# Mutating a minibinder against a hemerythrin-like protein

A phenylalanine sits among the charged side chains of a helix in the target, a hemerythrin-like domain-containing protein from Alphaproteobacteria. The starting design, a 71-residue minibinder, lies against this helix. All structures and outcomes here are predicted by computation, and none has been checked by experiment.

Target sequence: MHIHPTDGGAEGDSPVSELISTFFKAKQDQLSLCDQLEDIADSLPDRVNRQKCLYAAAALAPMIRRTHTFEEEVLFPKLAGLMGSDPLGPKALERFRFEHCEDECFAEELTEALLDLGRGRENINVEATAYMLRGFFEALRRHIAAEQEIVQRYAH

Starting binder sequence: PSYPVEGLEGHRQTLARMAAAGPETPEERRAREELTELIAKVAAEGTTDGDLDEVKRLLRVVIKAMRRVPQ

Predicted complex (target, then binder):
């Protein structure tokens, strides 16, 4: 539960500062997930922790979608209002919407791969799974850094 | 000003991993070519909702191919 900082009336920046706090908290959760995915990738092929795979599979897509929904429906419209006539701002937001599509599609495929690992299925292409895991968390880390830079630039 | 280079890095990595997946099927080649054109369109003109649906369709084809990667 979050208590508003003051009851003194409308503040121009109070809703934005709450959105920024929510954004950074969400990004820390995503980075923690990236660390967990990296640990899984490092454990292949012989040291797989099936429980970690199952928990990651359950967390991955909902966390990604929840964050994207917040950003696209709440945060980005507010940021767009703060960007004025700066042409680089809106282009960055469109880039992020495209990257959200990529991350969601990767998360869908990785969820199935993680379930396969966690359930101990035979005939898993372990090398391809590790390759996909690393591609995903590296791309997500870059996406996170890019979004943090844009938020810091325009949300003062 | 052009589309920021960081905005394309994830897409370039996806395309590079697809190229490493071995022989493309005709469907995979078409999807990669269409996705490349859509990335260029988004970089130049911005995105419509129809573009994002098409991006997801194409991505599912190319990402599935990556599960065959590398031997």
């Amino acid at each position: 539960m979050h208590i508003h900082p003051t009851d003194g009336g409308a503040e121009g920046d109070s809703p934005v500062s709450e959105l920024i706090s929510t954004f950074f908290k969400a990004k820390q959760d995503q980075l923690s997930l990236c660390d967990q995915l990296e640990d899984i990738a490092d454990s292949l092929p012989d040291r797989v922790n099936r429980q970690k795979c199952l928990y990651a599979a359950a967390a991955l897509a909902p966390m990604i979608r929840r964050t994207h929904t917040f950003e696209e429906e709440v945060l980005f419209p507010k940021l767009a209002g703060l960007m004025g006539s700066d042409p680089l701002g809106p282009k960055a937001l469109e880039r992020f919407r495209f990257e959200h599509c990529e991350d969601e599609c990767f998360a869908e495929e990785l969820t199935e791969a993680l379930l396969d690992l966690g359930r101990g299925r035979e005939n898993i292409n372990v090398e391809a799974t590790a390759y996909m895991l690393r591609g995903f968390f590296e791309a997500l880390r870059r996406h996170i850094a890019a979004e943090q830079e844009i938020v810091q630039r325009y949300a003062h | 000003p052009s589309y920021p280079v960081e905005g394309l890095e994830g897409h370039r990595q996806t395309l590079a991993r697809m190229a490493a997946a071995g022989p493309e099927t005709p469907e995979e080649r078409r999807a990669r070519e269409e996705l490349t054109e859509l990335i260029a369109k988004v970089a130049a003109e911005g995105t419509t909702d129809g573009d994002l649906d098409e991006v997801k369709r194409l991505l599912r084809v190319v990402i599935k191919a990556m599960r065959r990667v590398p031997q």

The phenylalanine is target F98. Binder helix 3 runs from it past target C101, C105 and F106, with helix 1 alongside. Below, residues numbered 94 and above are the target's, and the rest are the binder's. Each design is made from and compared with the template, the best design so far.

Design 1. P1Q, G46R and V69K together are predicted to weaken binding. All are in binder loops: P1 has no lasting contact, G46 grazes target E94, and V69 grazes N125 and A128. The mutant cannot be placed reliably on the target, and these marginal contacts do not explain why.

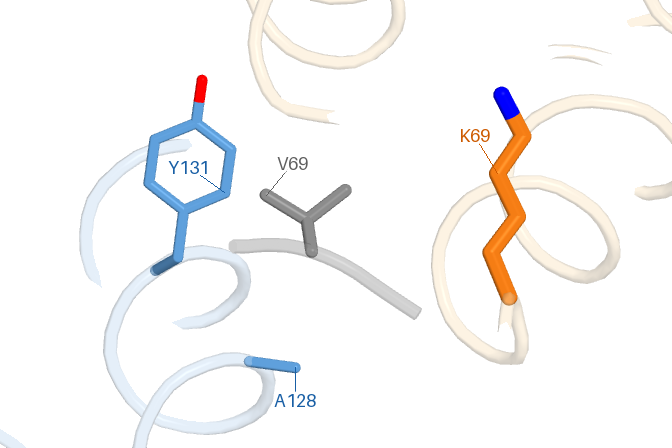
V69K is laid onto the earlier pose near target A128 and Y131, with the old side chain gray, the new one orange and target residues blue. In every panel, a dashed line is a polar contact in that particular model; some don't hold up in repeat predictions, and the text doesn't count them.

Design 2. E6S leaves predicted binding about the same, and the template stays. In helix 1, the glutamate brushes target R95 and E99, while serine brushes only E99. Binder T47 also comes to rest on F98. The acid appears to contribute little.

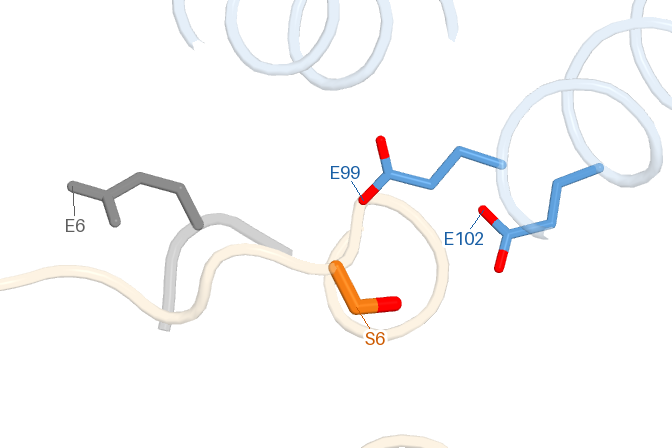
E6S is shown near target E99 and E102, with the old binder laid onto the new pose.

Design 3. G46A with R60Q ranks lower. The mutations add a methyl group to the loop near target E94 and remove the helix 3 charge that pairs with E108. Either a lost salt bridge or a less flexible loop could be responsible, but no dependable pose emerges.

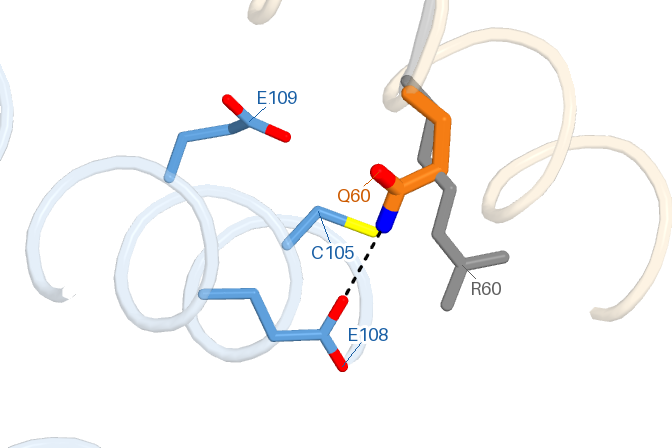
R60Q is shown with target C105, E108 and E109.

Design 4. M18V is predicted to strengthen binding greatly, and this design becomes the template. Neither side chain at this helix 1 position holds a target contact, yet the binder shifts. Its P4 settles against target E94 and F98, while packing is lost between H11 and E102, R17 and Y131, and V42 and F98. The effect is presumably indirect, perhaps through the way the binder's helices fit together.

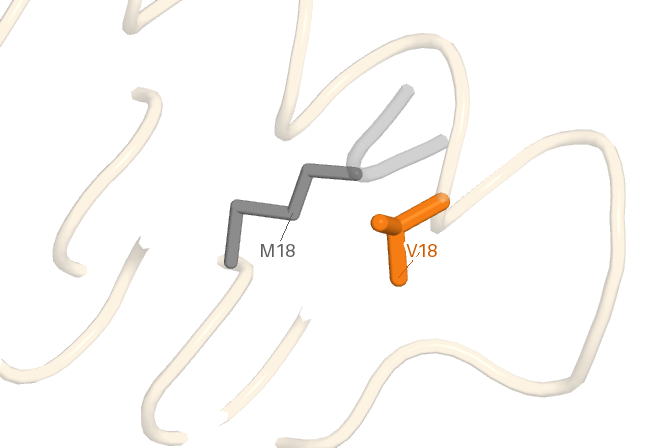
M18V is shown with the old binder laid onto the new pose and no target residue close enough to draw.

Design 5. L8F, K56E and K64E are computed to be strongly unfavorable. In the template, L8 rests on target F98, K56 lies over C101 and C105 and pairs with E104, and K64 meets E109. The mutant has no reliable placement. Its new glutamates plausibly repel the target's acids, though the larger ring at position 8 could also crowd F98.

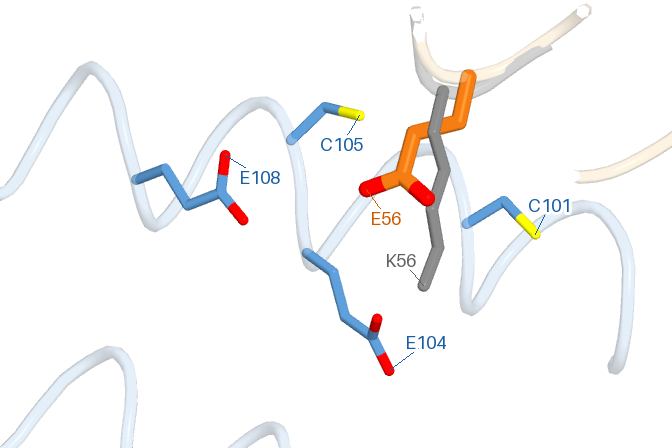
K56E is laid onto the earlier pose beside target C101, E104, C105 and E108.

Design 6. P70A is predicted to impair binding. The proline, in the binder's tail, has no persistent contact, whereas alanine forms a backbone hydrogen bond to target N125. That gain does not account for the result; proline's rigidity may help to order the tail.

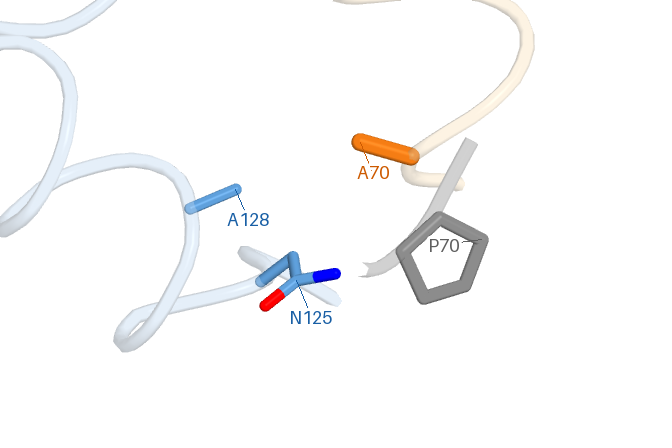
P70A is shown with target N125 and A128.

Design 7. Y3W, I63R and K64E rank far lower. Binder Y3 normally lies against target R95, F98 and E99, I63 against C105, F106 and E109, and K64 against E109. The mutant's position is uncertain. Putting arginine on the nonpolar C105 and F106 patch is a likely cost, but the bulkier tryptophan and an acid beside E109 may share the blame.

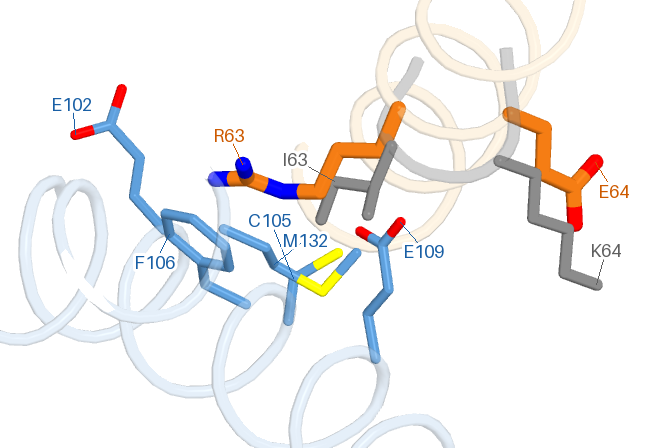
I63R and K64E are shown with target E102, C105, F106, E109 and M132.

Design 8. P4V, G7A and R60K are computed to be strongly favorable, and all enter the template. V4 keeps the proline's contacts with target E94 and F98, A7 sits against F98 where glycine only grazes it, and binder Y3 gains a hydrogen bond to E99. K60 merely brushes C105 and E108, without the arginine's salt bridge. Alanine may both fill a gap and steady helix 1, although its contribution is not isolated.

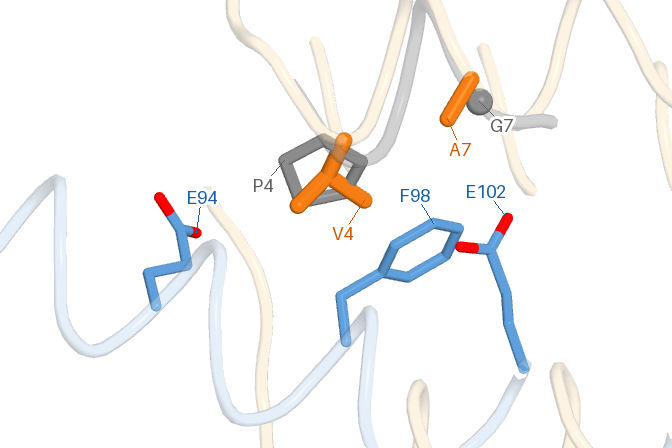
P4V and G7A are shown with target E94, F98 and E102.

Design 9. T48F, V69T and P70A are predicted to weaken binding sharply. None of the original loop residues holds a steady contact, and neither does T69. F48 lies against target E94 and F98 with a backbone hydrogen bond to E94, while A70 meets A128 and bonds through its backbone to N125. Binder V55 reaches C101, but L52 leaves F98 and R67 loses its packing against E109. The new contacts seem not to repay what is disturbed.

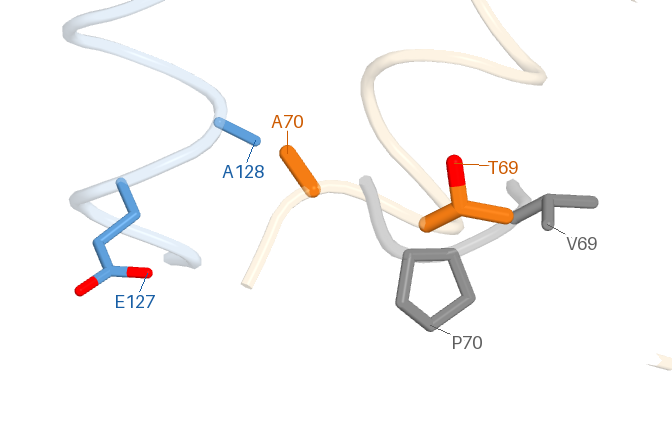
P70A and V69T are shown with target E127 and A128.

Design 10. T48F alone ranks far lower. Unlike threonine, phenylalanine reaches target F98, and its backbone again bonds to E94. Binder V55 gains C101, and M66 and Q71 gain Y131, but Y3 and L52 both come off F98. In this setting, the ring seems to rearrange the interface at a net cost.

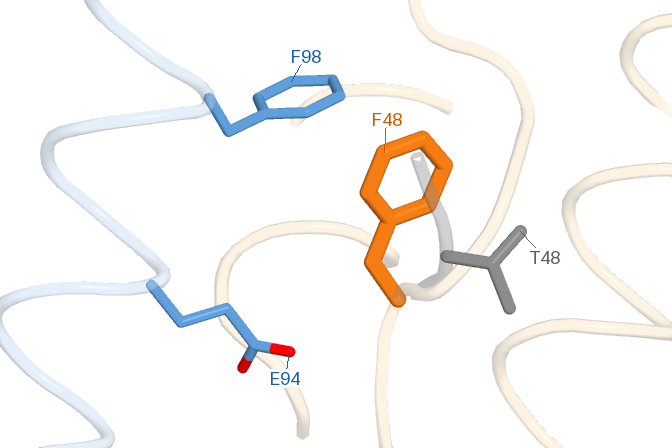
T48F is shown near target E94 and F98, with the old binder laid onto the new pose.

Design 11. E24D is computed to be roughly neutral and is not kept. The mutation shortens a loop side chain while preserving its charge, and neither version engages the target.

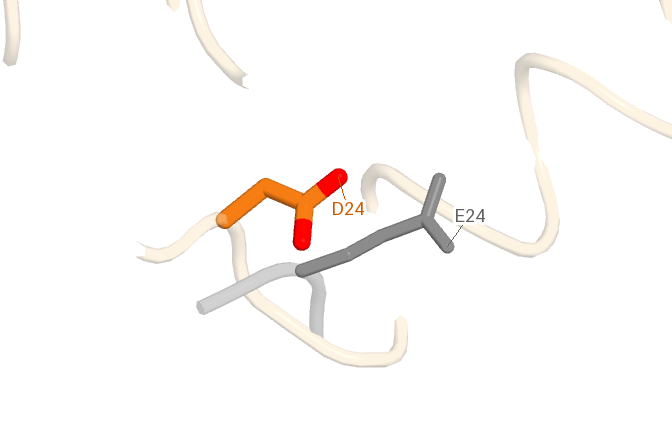
E24D is shown with no target residue close enough to draw.

Design 12. T48F with D51H is predicted to improve binding, and both join the template. Where T48 has no lasting contact, F48 now lies across target E94, R97 and F98, without the backbone bond of designs 9 and 10. Binder D49 gains a salt bridge to R97, L59 meets C101 and K60 meets C105. Y3 and L52 again leave F98, and L52 also leaves C101.

Only D51H separates this design from design 10, so it reverses the outcome even though neither aspartate nor histidine holds a target contact. It may let the loop seat the ring differently. Its effect without F48 is unknown.

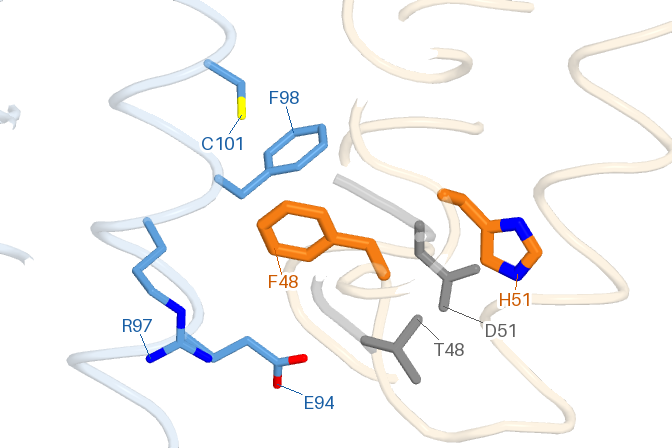
T48F and D51H are shown with target E94, R97, F98 and C101.

Design 13. K56R ranks about level with the template, which keeps lysine. Both side chains stretch over target C101 and C105 to pair with E104, suggesting that either long, positive residue serves.

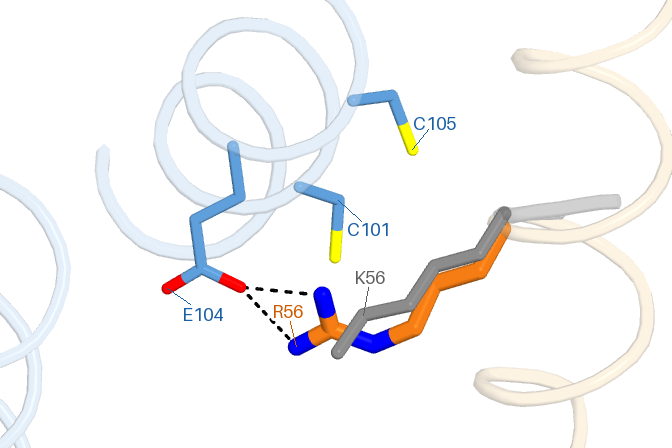
K56R is shown with target C101, E104 and C105.

Design 14. K60R makes little difference to predicted binding and is not adopted. In this template lysine lies on target C105 and pairs with E108, and arginine does the same. This hints that the gain in design 8 comes from its helix 1 mutations.

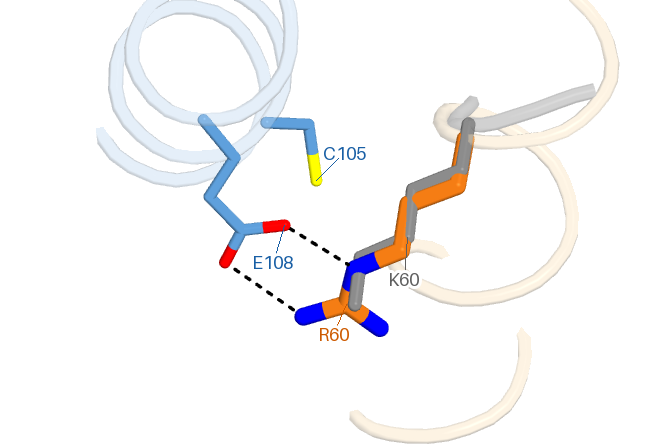
K60R is shown with target C105 and E108.

Design 15. V55Q with Q71E is predicted to impair binding severely. Valine rests on target F98; glutamine keeps that contact, adds C101, and hydrogen-bonds to E102 and the F98 backbone. Position 71 only skims Y131 either way. Binder Y3 and H11 gain packing and F48 bonds to E94, but V4 loses E94, F48 loses R97, and K56 loses its bridge to E104. A polar amide beside F98 may cost more in shed water than its hydrogen bonds return, though Q71E could contribute.

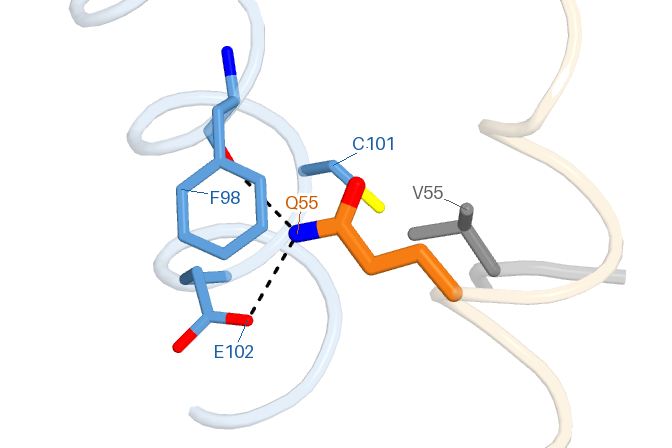
V55Q is shown with target F98, C101 and E102.

Design 16. V55R and K64R are computed to be highly unfavorable. R55 touches target C101 as well as F98, and R64 keeps the lysine's bridge to E109 while adding packing there. Binder Y3 and L52 regain contacts, but V4 loses E94, L8 loses F98 and D49 loses R97. Since K64R is conservative, a large charged group in the nonpolar cluster is the likelier cause.

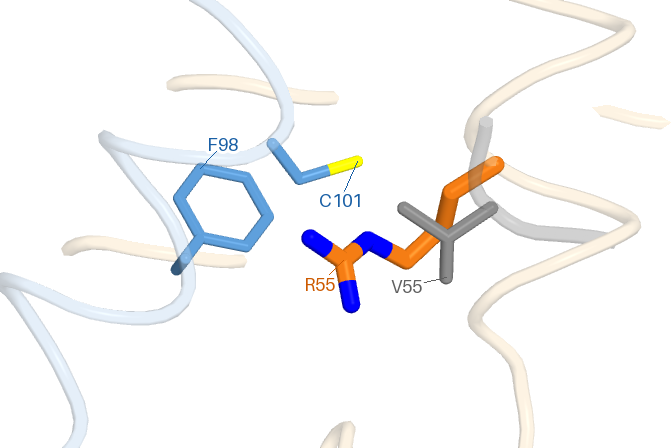
V55R is shown with target F98 and C101.

Design 17. A7S, V55L and R67P together leave the ranking essentially unchanged, so the template stands. S7 and L55 both stay against target F98, and leucine adds C101. Proline gives up the arginine's bridges to E109 and D116 and its contact with A113, keeping M132 and adding A128 and Y131. Binder K64 and M66 gain packing, while F48 loses E94 and K56 loses C101 and E104. Gains and losses may cancel, so no single mutation is shown to be neutral.

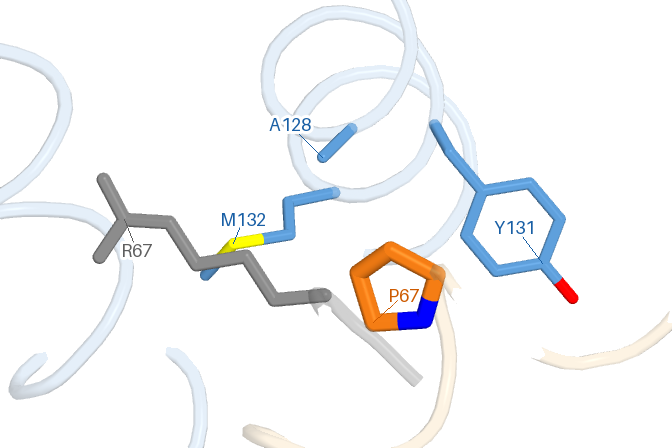
R67P is shown near target A128, Y131 and M132, with the old binder laid onto the new pose.

The best design overall is design 12, which carries P4V, G7A, M18V, T48F, D51H and R60K. It ranks far higher than the start, and its interface is modelled with confidence.

Final binder sequence: PSYVVEALEGHRQTLARVAAAGPETPEERRAREELTELIAKVAAEGTFDGHLDEVKRLLKVVIKAMRRVPQ

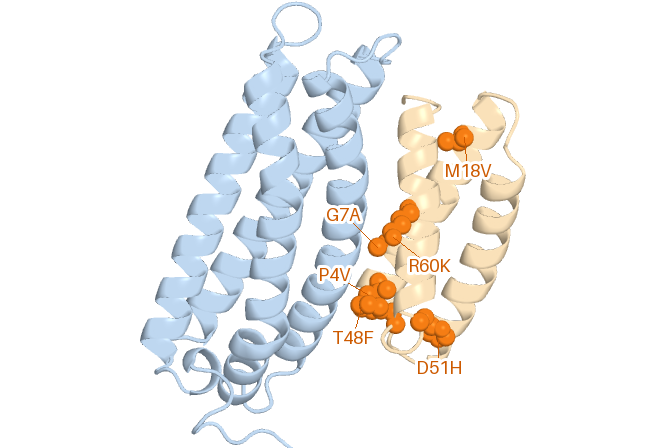
The final complex shows the target in pale blue and the binder in pale orange, with side chains that differ from the start as orange spheres.

Against this target, the predictions favor a nonpolar collar around F98, built from binder V4, A7, L8, F48 and V55, with Y3 and H11 hydrogen-bonding to target E99 and E102. Along helix 3, they favor aliphatic L59 and I63 over target C101, C105 and F106. Positive side chains at 56, 60, 64 and 67 face target E104, E108, E109 and D116, with lysine or arginine serving at 56 and 60, while binder D49 pairs with R97. Positions off the interface matter too: valine is preferred to methionine at 18, and F48 is favored only alongside H51.

The predictions disfavor replacing P70 with alanine. From combined mutations, they also argue against polar or charged residues at 55 and 63, and against acids at 56 and 64, opposite the target's own glutamates.